# A minibinder against bacterial ribosome-binding factor A

The surface covered by the binder on ribosome-binding factor A comprised an exposed β-strand edge, the helix beside it and a neighboring patch of strand and loop. The binder was a miniprotein of 89 residues.

Target sequence: MDNKNRPFKRKDRVSELIWHELGTLILREVEFENAIVTITKVELSDKLDFVKIFVSILPESQEEEALRVLNTRRPYLQSMLLRKINIRPMPTLDFRIDRGTLNAAGVERALLEK

Starting binder sequence: EKYYIIFIFRSKKITVKDILELVQEKVEERGGDPELLKLIKEIKEKIEQAEKEGKGSPDRYPVYVDVPKEIMKKLLSFMEEVIKEAESQ

Backbone model:
Amino acid sequence: MDNKNRPFKRKDRVSELIWHELGTLILREVEFENAIVTITKVELSDKLDFVKIFVSILPESQEEEALRVLNTRRPYLQSMLLRKINIRPMPTLDFRIDRGTLNAAGVERALLEK
Amino acid sequence: EKYYIIFIFRSKKITVKDILELVQEKVEERGGDPELLKLIKEIKEKIEQAEKEGKGSPDRYPVYVDVPKEIMKKLLSFMEEVIKEAESQ
Repeated sequence: MDNKNRPFKRKDRVSELIWHELGTLILREVEFENAIVTITKVELSDKLDFVKIFVSILPESQEEEALRVLNTRRPYLQSMLLRKINIRPMPTLDFRIDRGTLNAAGVERALLEK
Repeated sequence: EKYYIIFIFRSKKITVKDILELVQEKVEERGGDPELLKLIKEIKEKIEQAEKEGKGSPDRYPVYVDVPKEIMKKLLSFMEEVIKEAESQ
């Protein structure tokens, strides 16, 4: 019965589309070596002008290189995503490593990173 | 809490399917968390279905799952452990 959580809100729909299409685009358009990349969270801003894409990259030794590759490809990914989703304006992609949710057994590590 | 698992793992020593089998073994040895085993089974089934449909190896399509954050954390932790062990061989 939860109609408070309506399935057709612009923010939720845009987030879901970004999540689905971006995963496919990254796999097809970005090359990593010996890494498993997982999109763990998509945070769309309230104004729909940027979206944080949190990723977990395994093994940890590949995090720096994978993030560098993602950021190098970001303008291209942004352009391709706009063409697939056709939402205007297209939120700006902001890739972040998910350190506080998936990679930390201790608070100490999260504090050092932030 | 949707997650897309993007398998871009290209090792000559071990495949993504091998990783999933080894992770399953470790989970079973460490209490057999039923939610985690269910997730592993779901991923394996999606990979098998995609192969039957001619989509190729797991590194050609993302797998997405909708599970609690804590279950995903456990999966990723086990996967990292297995990958590190495989790279040391």

In the starting design, the binder's first strand paired backbone to backbone with target Ala35, Val37 and Ile39, laying side chains against the target helix from Glu16 to Leu27. The binder's third helix covered target Ile36, Leu58 and Pro59.

All structures and outcomes here were computed, with each mutation judged from a predicted complex and none measured. Each candidate was made from, and compared with, the best design so far.

## 1. Arg60Lys

Arg60Lys was predicted to be harmless. On the binder's second strand, arginine and lysine alike only grazed target Leu27, and the swap preserved a long, positive side chain. Binder Phe9 gained contact with target Ala35, but the starting design was retained.

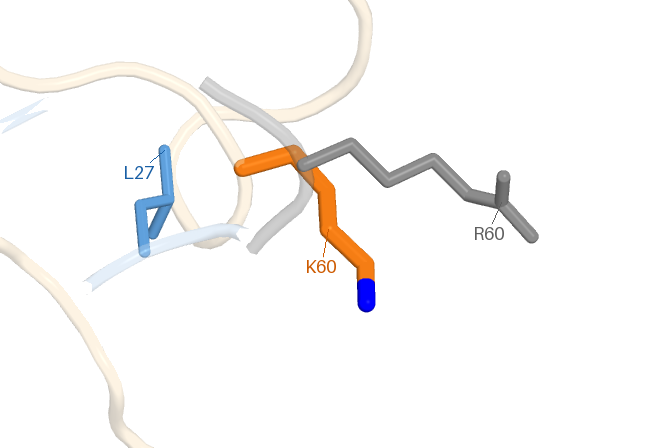
Arg60Lys beside target Leu27, with the old side chain in gray, the new one in orange and target residues in blue. The close-ups each come from a single predicted structure, whose polar contacts are dashed; the description keeps to bonds found in a majority of the models.

## 2. Lys69Gly

Lys69Gly left predicted binding about the same and was not kept. The lysine, in the third helix, had rested on target Thr101, whereas glycine made no lasting contact. A few first-strand contacts also disappeared, so the touch on Thr101 seemed dispensable.

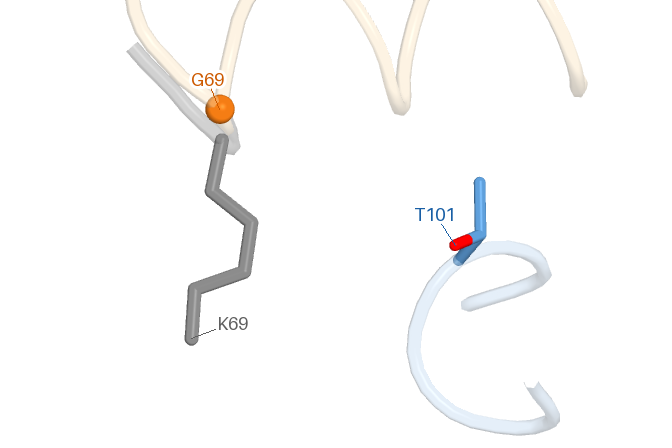
Lys69Gly near target Thr101.

## 3. Arg60Trp

Arg60Trp was predicted to diminish binding. Tryptophan pressed against target Leu27 more fully than arginine had, but binder Ile8 lost that same leucine and binder Tyr4 lost contacts with target His20. A bulky ring may have disturbed its neighbors where flexible lysine had not.

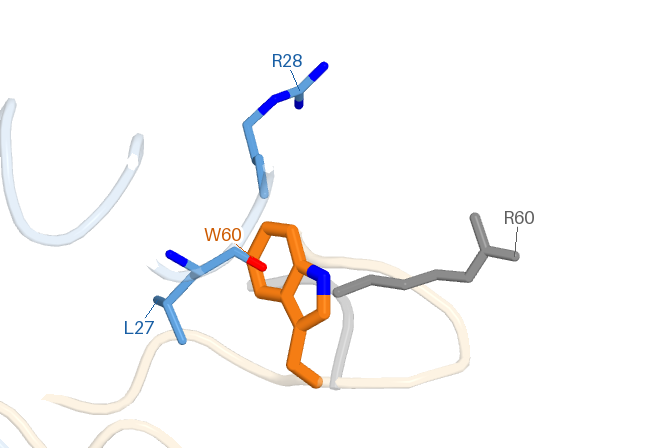
Arg60Trp with target Leu27 and Arg28.

## 4. Met72Asp

Met72Asp was predicted to destabilize the complex. The methionine, in the third helix, had only brushed target Thr38 and Leu102, yet with aspartate the binder could not be placed reliably. A short, charged side chain may have been a poor substitute for a flexible nonpolar one.

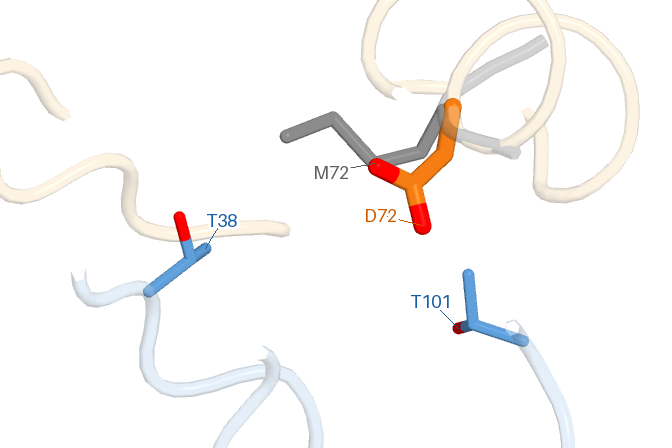
Met72Asp near target Thr38 and Thr101.

## 5. Glu80Phe

Glu80Phe came out behind in the prediction. The third-helix glutamate had lain against target Leu58 and Pro59 and hydrogen-bonded to the backbone of target Glu60, despite their like charges. Phenylalanine kept the packing and removed the repulsion but lost the bond, which may have mattered more. Binder Ile83 also slipped off target Pro59.

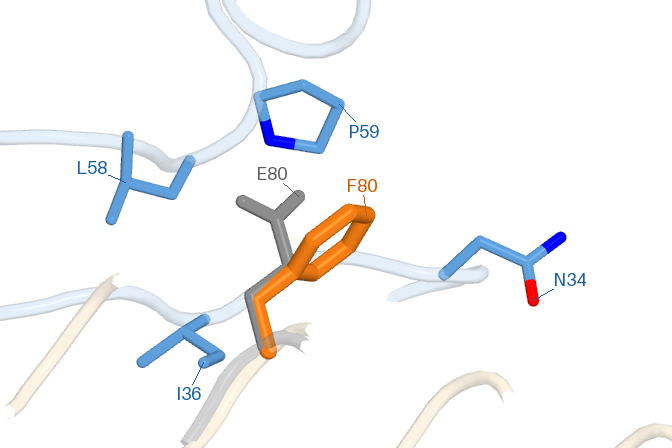
Glu80Phe with target Asn34, Ile36, Leu58 and Pro59, the old binder laid onto the new pose.

## 6. Ile6Met

Ile6Met was predicted to be neutral and was not adopted. From the first strand, isoleucine had reached target Gly23, Ile26, Leu27, Val37 and Ile39. Methionine kept all but Leu27, along with the backbone pairing to Val37, suggesting that this hydrophobic site accepted more than one shape.

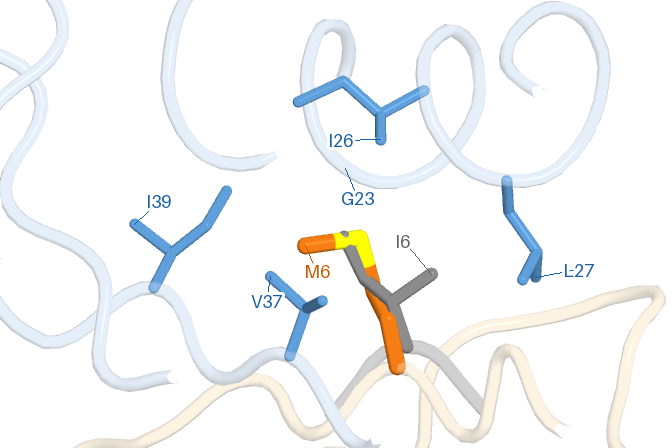
Ile6Met among target Gly23, Ile26, Leu27, Val37 and Ile39.

## 7. Leu76Ile

Leu76Ile was expected to be a weaker binder. Leucine had sat against target Leu58 and Leu102 from the third helix, and its isomer gave no dependable binding arrangement. Isoleucine branches closer to the backbone, which may have spoiled the fit or strained the helix.

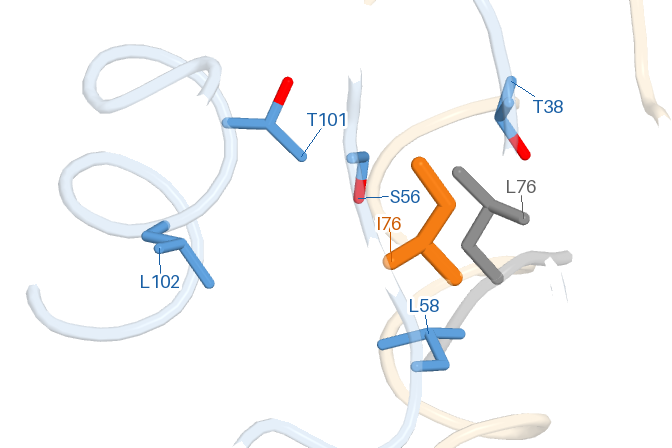
Leu76Ile with target Thr38, Ser56, Leu58, Thr101 and Leu102.

## 8. Met72Ile

Met72Ile was predicted to be harmful. As with aspartate, the binder's placement became uncertain, so hydrophobicity alone was apparently not enough. Methionine's slight contact with target Thr38 and Leu102 did not explain this sensitivity; its long, unbranched chain may have supported the binder's own packing.

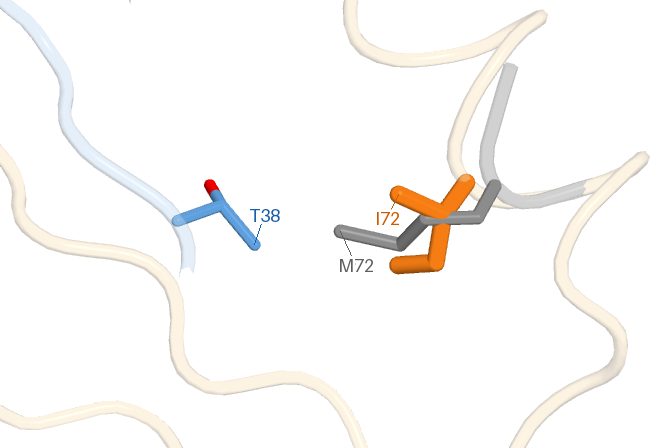
Met72Ile beside target Thr38.

## 9. Tyr4Asp

Tyr4Asp was predicted to diminish binding. The first-strand tyrosine had contacted target Trp19, His20, Gly23 and Ile39, hydrogen-bonding to His20 and pairing through its backbone with Ile39. Aspartate yielded no trustworthy complex, possibly because it brought a negative charge to a partly nonpolar site near target Glu16.

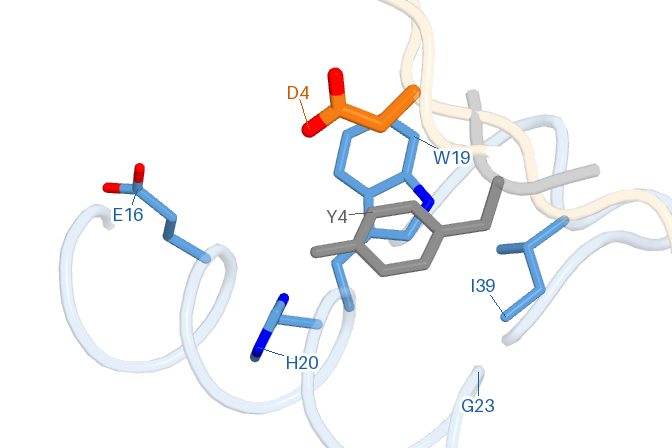
Tyr4Asp with target Glu16, Trp19, His20, Gly23 and Ile39, the variant laid onto the earlier design's pose.

## 10. Tyr4Ser

Tyr4Ser was predicted to boost binding greatly, and it became the best design so far. Serine gave up tyrosine's contacts with target His20 and Gly23, kept the pairing with Ile39, and hydrogen-bonded to both the side chain and backbone of Trp19. Binder Tyr64 now settled against that tryptophan, and binder Met79 reached target Ile36, although binder Ile8 and Ser11 lost contacts.

Given the aspartate result, the site appeared to favor a side chain that was small, polar and uncharged, perhaps because it could bond to target Trp19 while leaving room for the second strand.

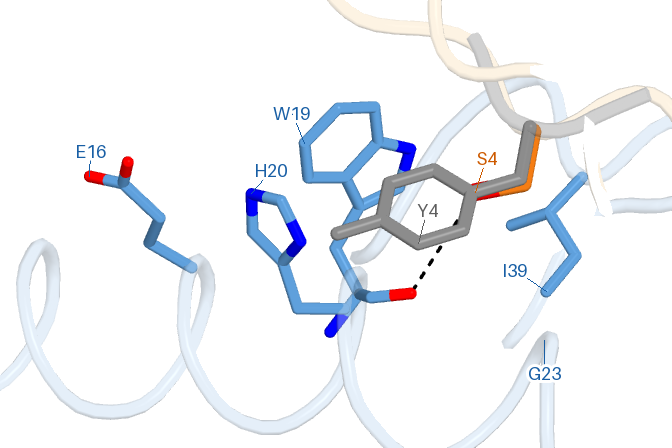
Tyr4Ser with target Glu16, Trp19, His20, Gly23 and Ile39.

## 11. Leu76Lys

On the new Ser4 background, Leu76Lys came out behind in the prediction. Lysine still touched target Leu58 and Leu102 and added a hydrogen bond to Ser56, but bonds from binder Ser4 to target Trp19 and binder Tyr64 to target Thr24 were lost. Together with the isoleucine result, this suggested a need for both leucine's shape and its nonpolar character.

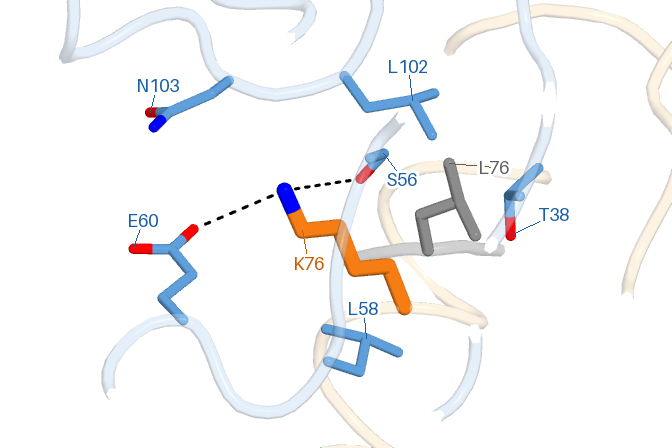
Leu76Lys with target Thr38, Ser56, Leu58, Glu60, Leu102 and Asn103.

## 12. Ile83Trp

Ile83Trp was predicted to destabilize the complex. Isoleucine, late in the third helix, had met target Ile36 and Pro59. Tryptophan spread further, onto Asn34 and Ala35, and binder Phe9 lost its hold on those same residues. The larger ring seemed to displace an existing contact.

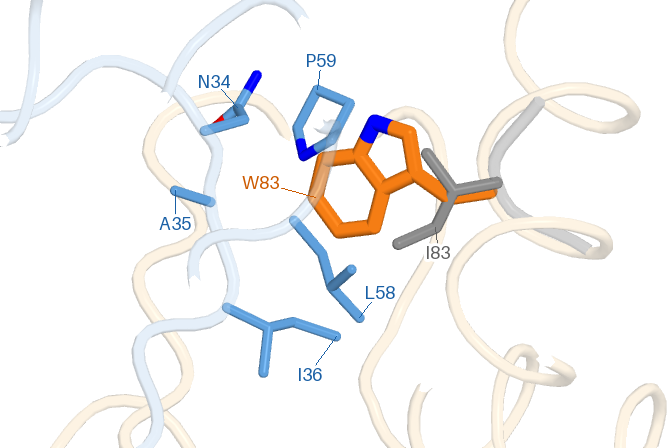
Ile83Trp with target Asn34, Ala35, Ile36, Leu58 and Pro59.

## 13. Pro62Leu

Pro62Leu was expected to be a stronger binder and was carried forward alongside Ser4. In the second strand, proline had been touching target Gly23 and Thr24; leucine extended to Leu27 as well. Binder Arg60 also came to rest on target Leu27 and bonded to its backbone, while a few contacts elsewhere lapsed. Leucine probably covered the target helix better and suited a strand better than proline.

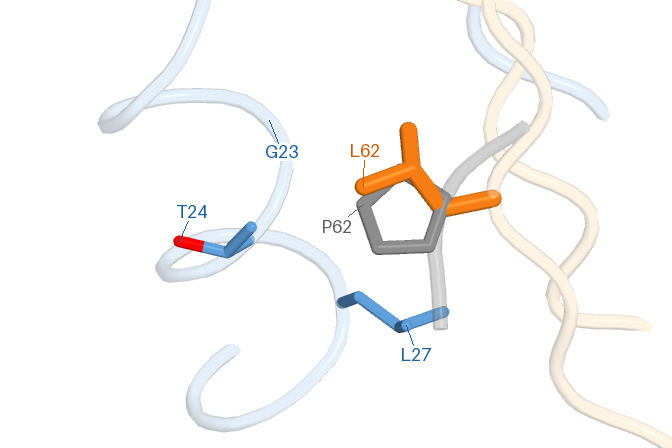
Pro62Leu against target Gly23, Thr24 and Leu27.

## 14. Arg30Lys

Arg30Lys made no appreciable difference to predicted binding and was set aside. From a binder loop, arginine had skimmed target Leu112, and lysine skimmed target Lys114 instead, as might be expected of a peripheral position.

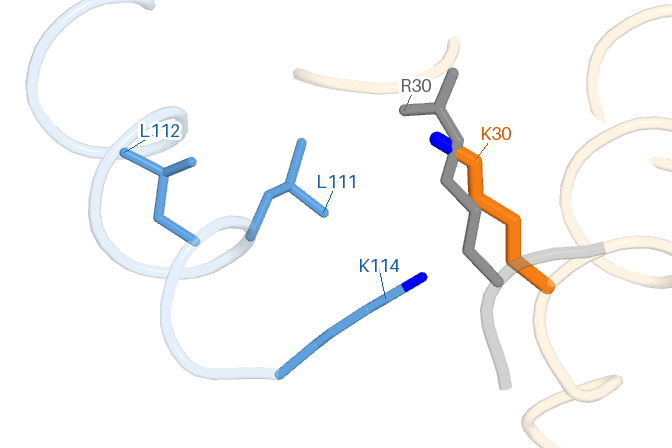
Arg30Lys near target Leu111, Leu112 and Lys114.

## 15. Ile8Ser

Ile8Ser was predicted to stabilize the complex and joined Ser4 and Leu62 in the best design so far. At the end of the first strand, serine preserved isoleucine's contact with target Phe32 and backbone pairing with Ala35, and added a hydrogen bond to the Phe32 backbone. Satisfying that loop's polar backbone may have outweighed the loss of a salt bridge between binder Arg60 and target Glu31.

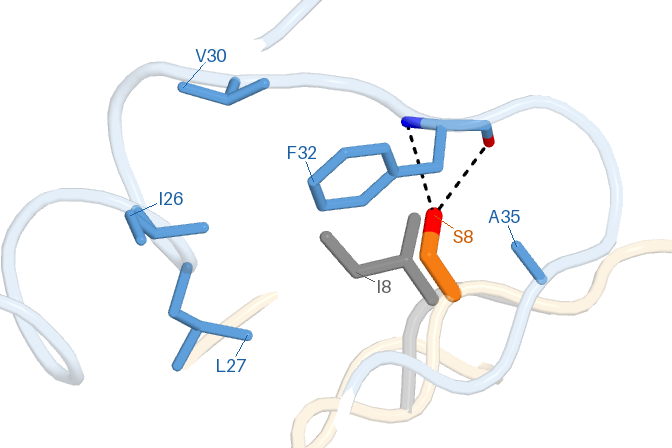
Ile8Ser with target Ile26, Leu27, Val30, Phe32 and Ala35.

## 16. Ile5Val

Ile5Val was predicted to be harmless but was not retained. Both side chains are β-branched and suit a strand, and both made only glancing contact with target Ile36, Val37 and Thr38. New contacts elsewhere, including backbone pairing between binder Arg10 and target Glu33, brought no clear benefit.

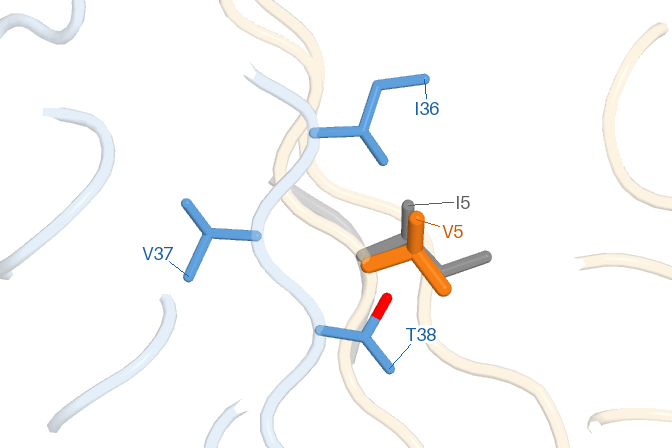
Ile5Val beside target Ile36, Val37 and Thr38.

## 17. Phe7Ile

Phe7Ile came out behind in the prediction. Both side chains lay against target Ile36 from the first strand. Binder Ile6 gained target Ile39, while binder Met79 lost target Leu58, hinting that phenylalanine's particular shape helped position the third helix.

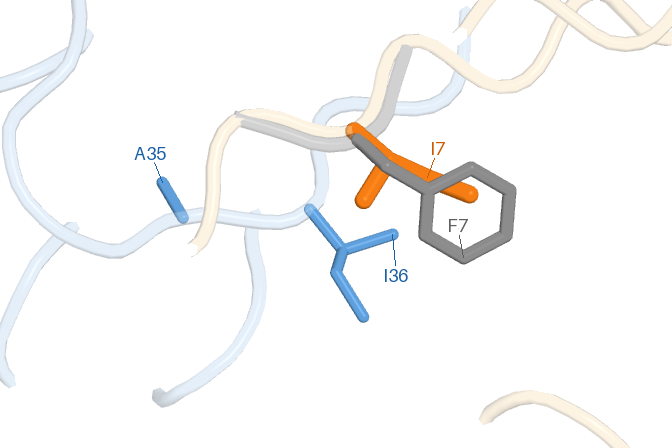
Phe7Ile with target Ala35 and Ile36.

## 18. Glu87Met

Glu87Met left the predicted complex about as stable and was not taken up. Near the end of the third helix, glutamate had just reached target Pro59 and Ser61, and methionine just reached Asn34. The position seemed too far out for its chemistry to matter much.

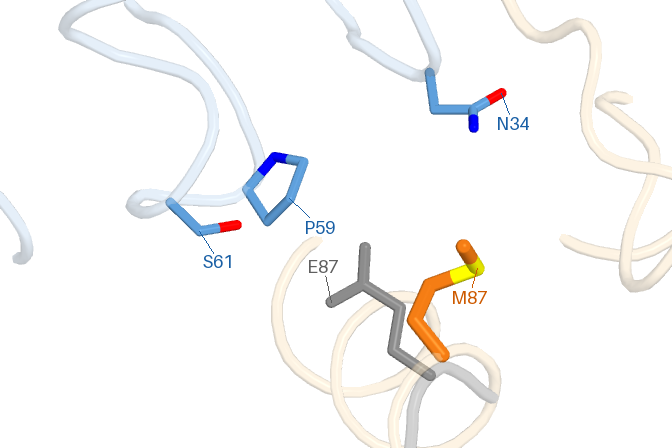
Glu87Met near target Asn34, Pro59 and Ser61.

## 19. Phe7Trp

Phe7Trp was predicted to be harmful. Tryptophan met target Ile36 as phenylalanine had, so the contacts offered no explanation. With both a smaller and a larger hydrophobic residue falling behind, the space here was plausibly a close match for phenylalanine.

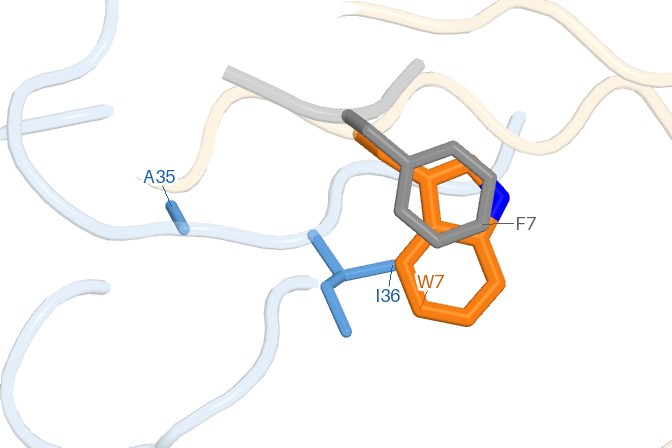
Phe7Trp with target Ala35 and Ile36.

## The final design and what the target favored

The best design overall was Tyr4Ser/Ile8Ser/Pro62Leu. It came out far ahead of the starting design in the prediction, with a confidently modelled interface.

Final binder sequence: EKYSIIFSFRSKKITVKDILELVQEKVEERGGDPELLKLIKEIKEKIEQAEKEGKGSPDRYLVYVDVPKEIMKKLLSFMEEVIKEAESQ

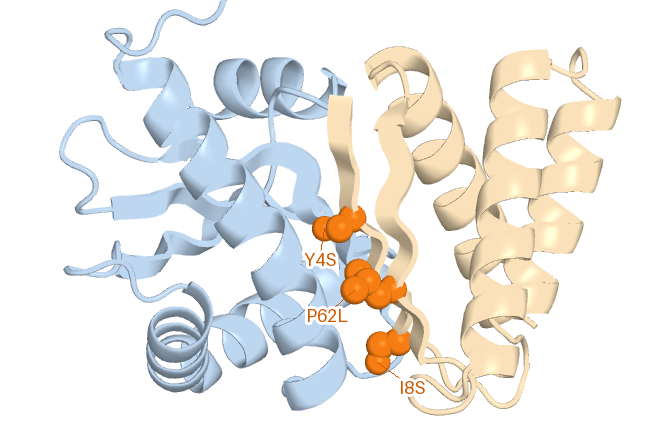
The whole final complex, with the target in pale blue, the binder in pale orange and the side chains that differ from the start as orange spheres.

The predictions favored a binder strand paired with target Ala35, Val37 and Ile39, with a small, neutral hydrogen-bonding residue at each end: Ser4 facing target Trp19 and Ser8 facing the backbone of target Phe32. Between them, binder position 6 took isoleucine or methionine against target Ile26 and Val37, and position 7 did best with phenylalanine over target Ile36.

Along the target helix, the preferred cover was binder Leu62 on Gly23, Thr24 and Leu27, flanked by binder Tyr64 at Trp19 and His20 and a flexible, positive residue at binder position 60. In the third helix, the predictions favored keeping binder Met72, Leu76 and Ile83 as a nonpolar face toward target Thr38, Leu58, Ile36 and Pro59, with binder Glu80 bonding to the backbone of target Glu60. The substitutions tried at binder positions 5, 30, 69 and 87 mattered little.

The changes to avoid, by these predictions, were charge at binder positions 4, 72 and 76, isoleucine at 7, 72 and 76, tryptophan at 7, 60 and 83, and phenylalanine at 80. Well-placed hydrogen bonds and closely fitted nonpolar side chains were favored over added aromatic bulk.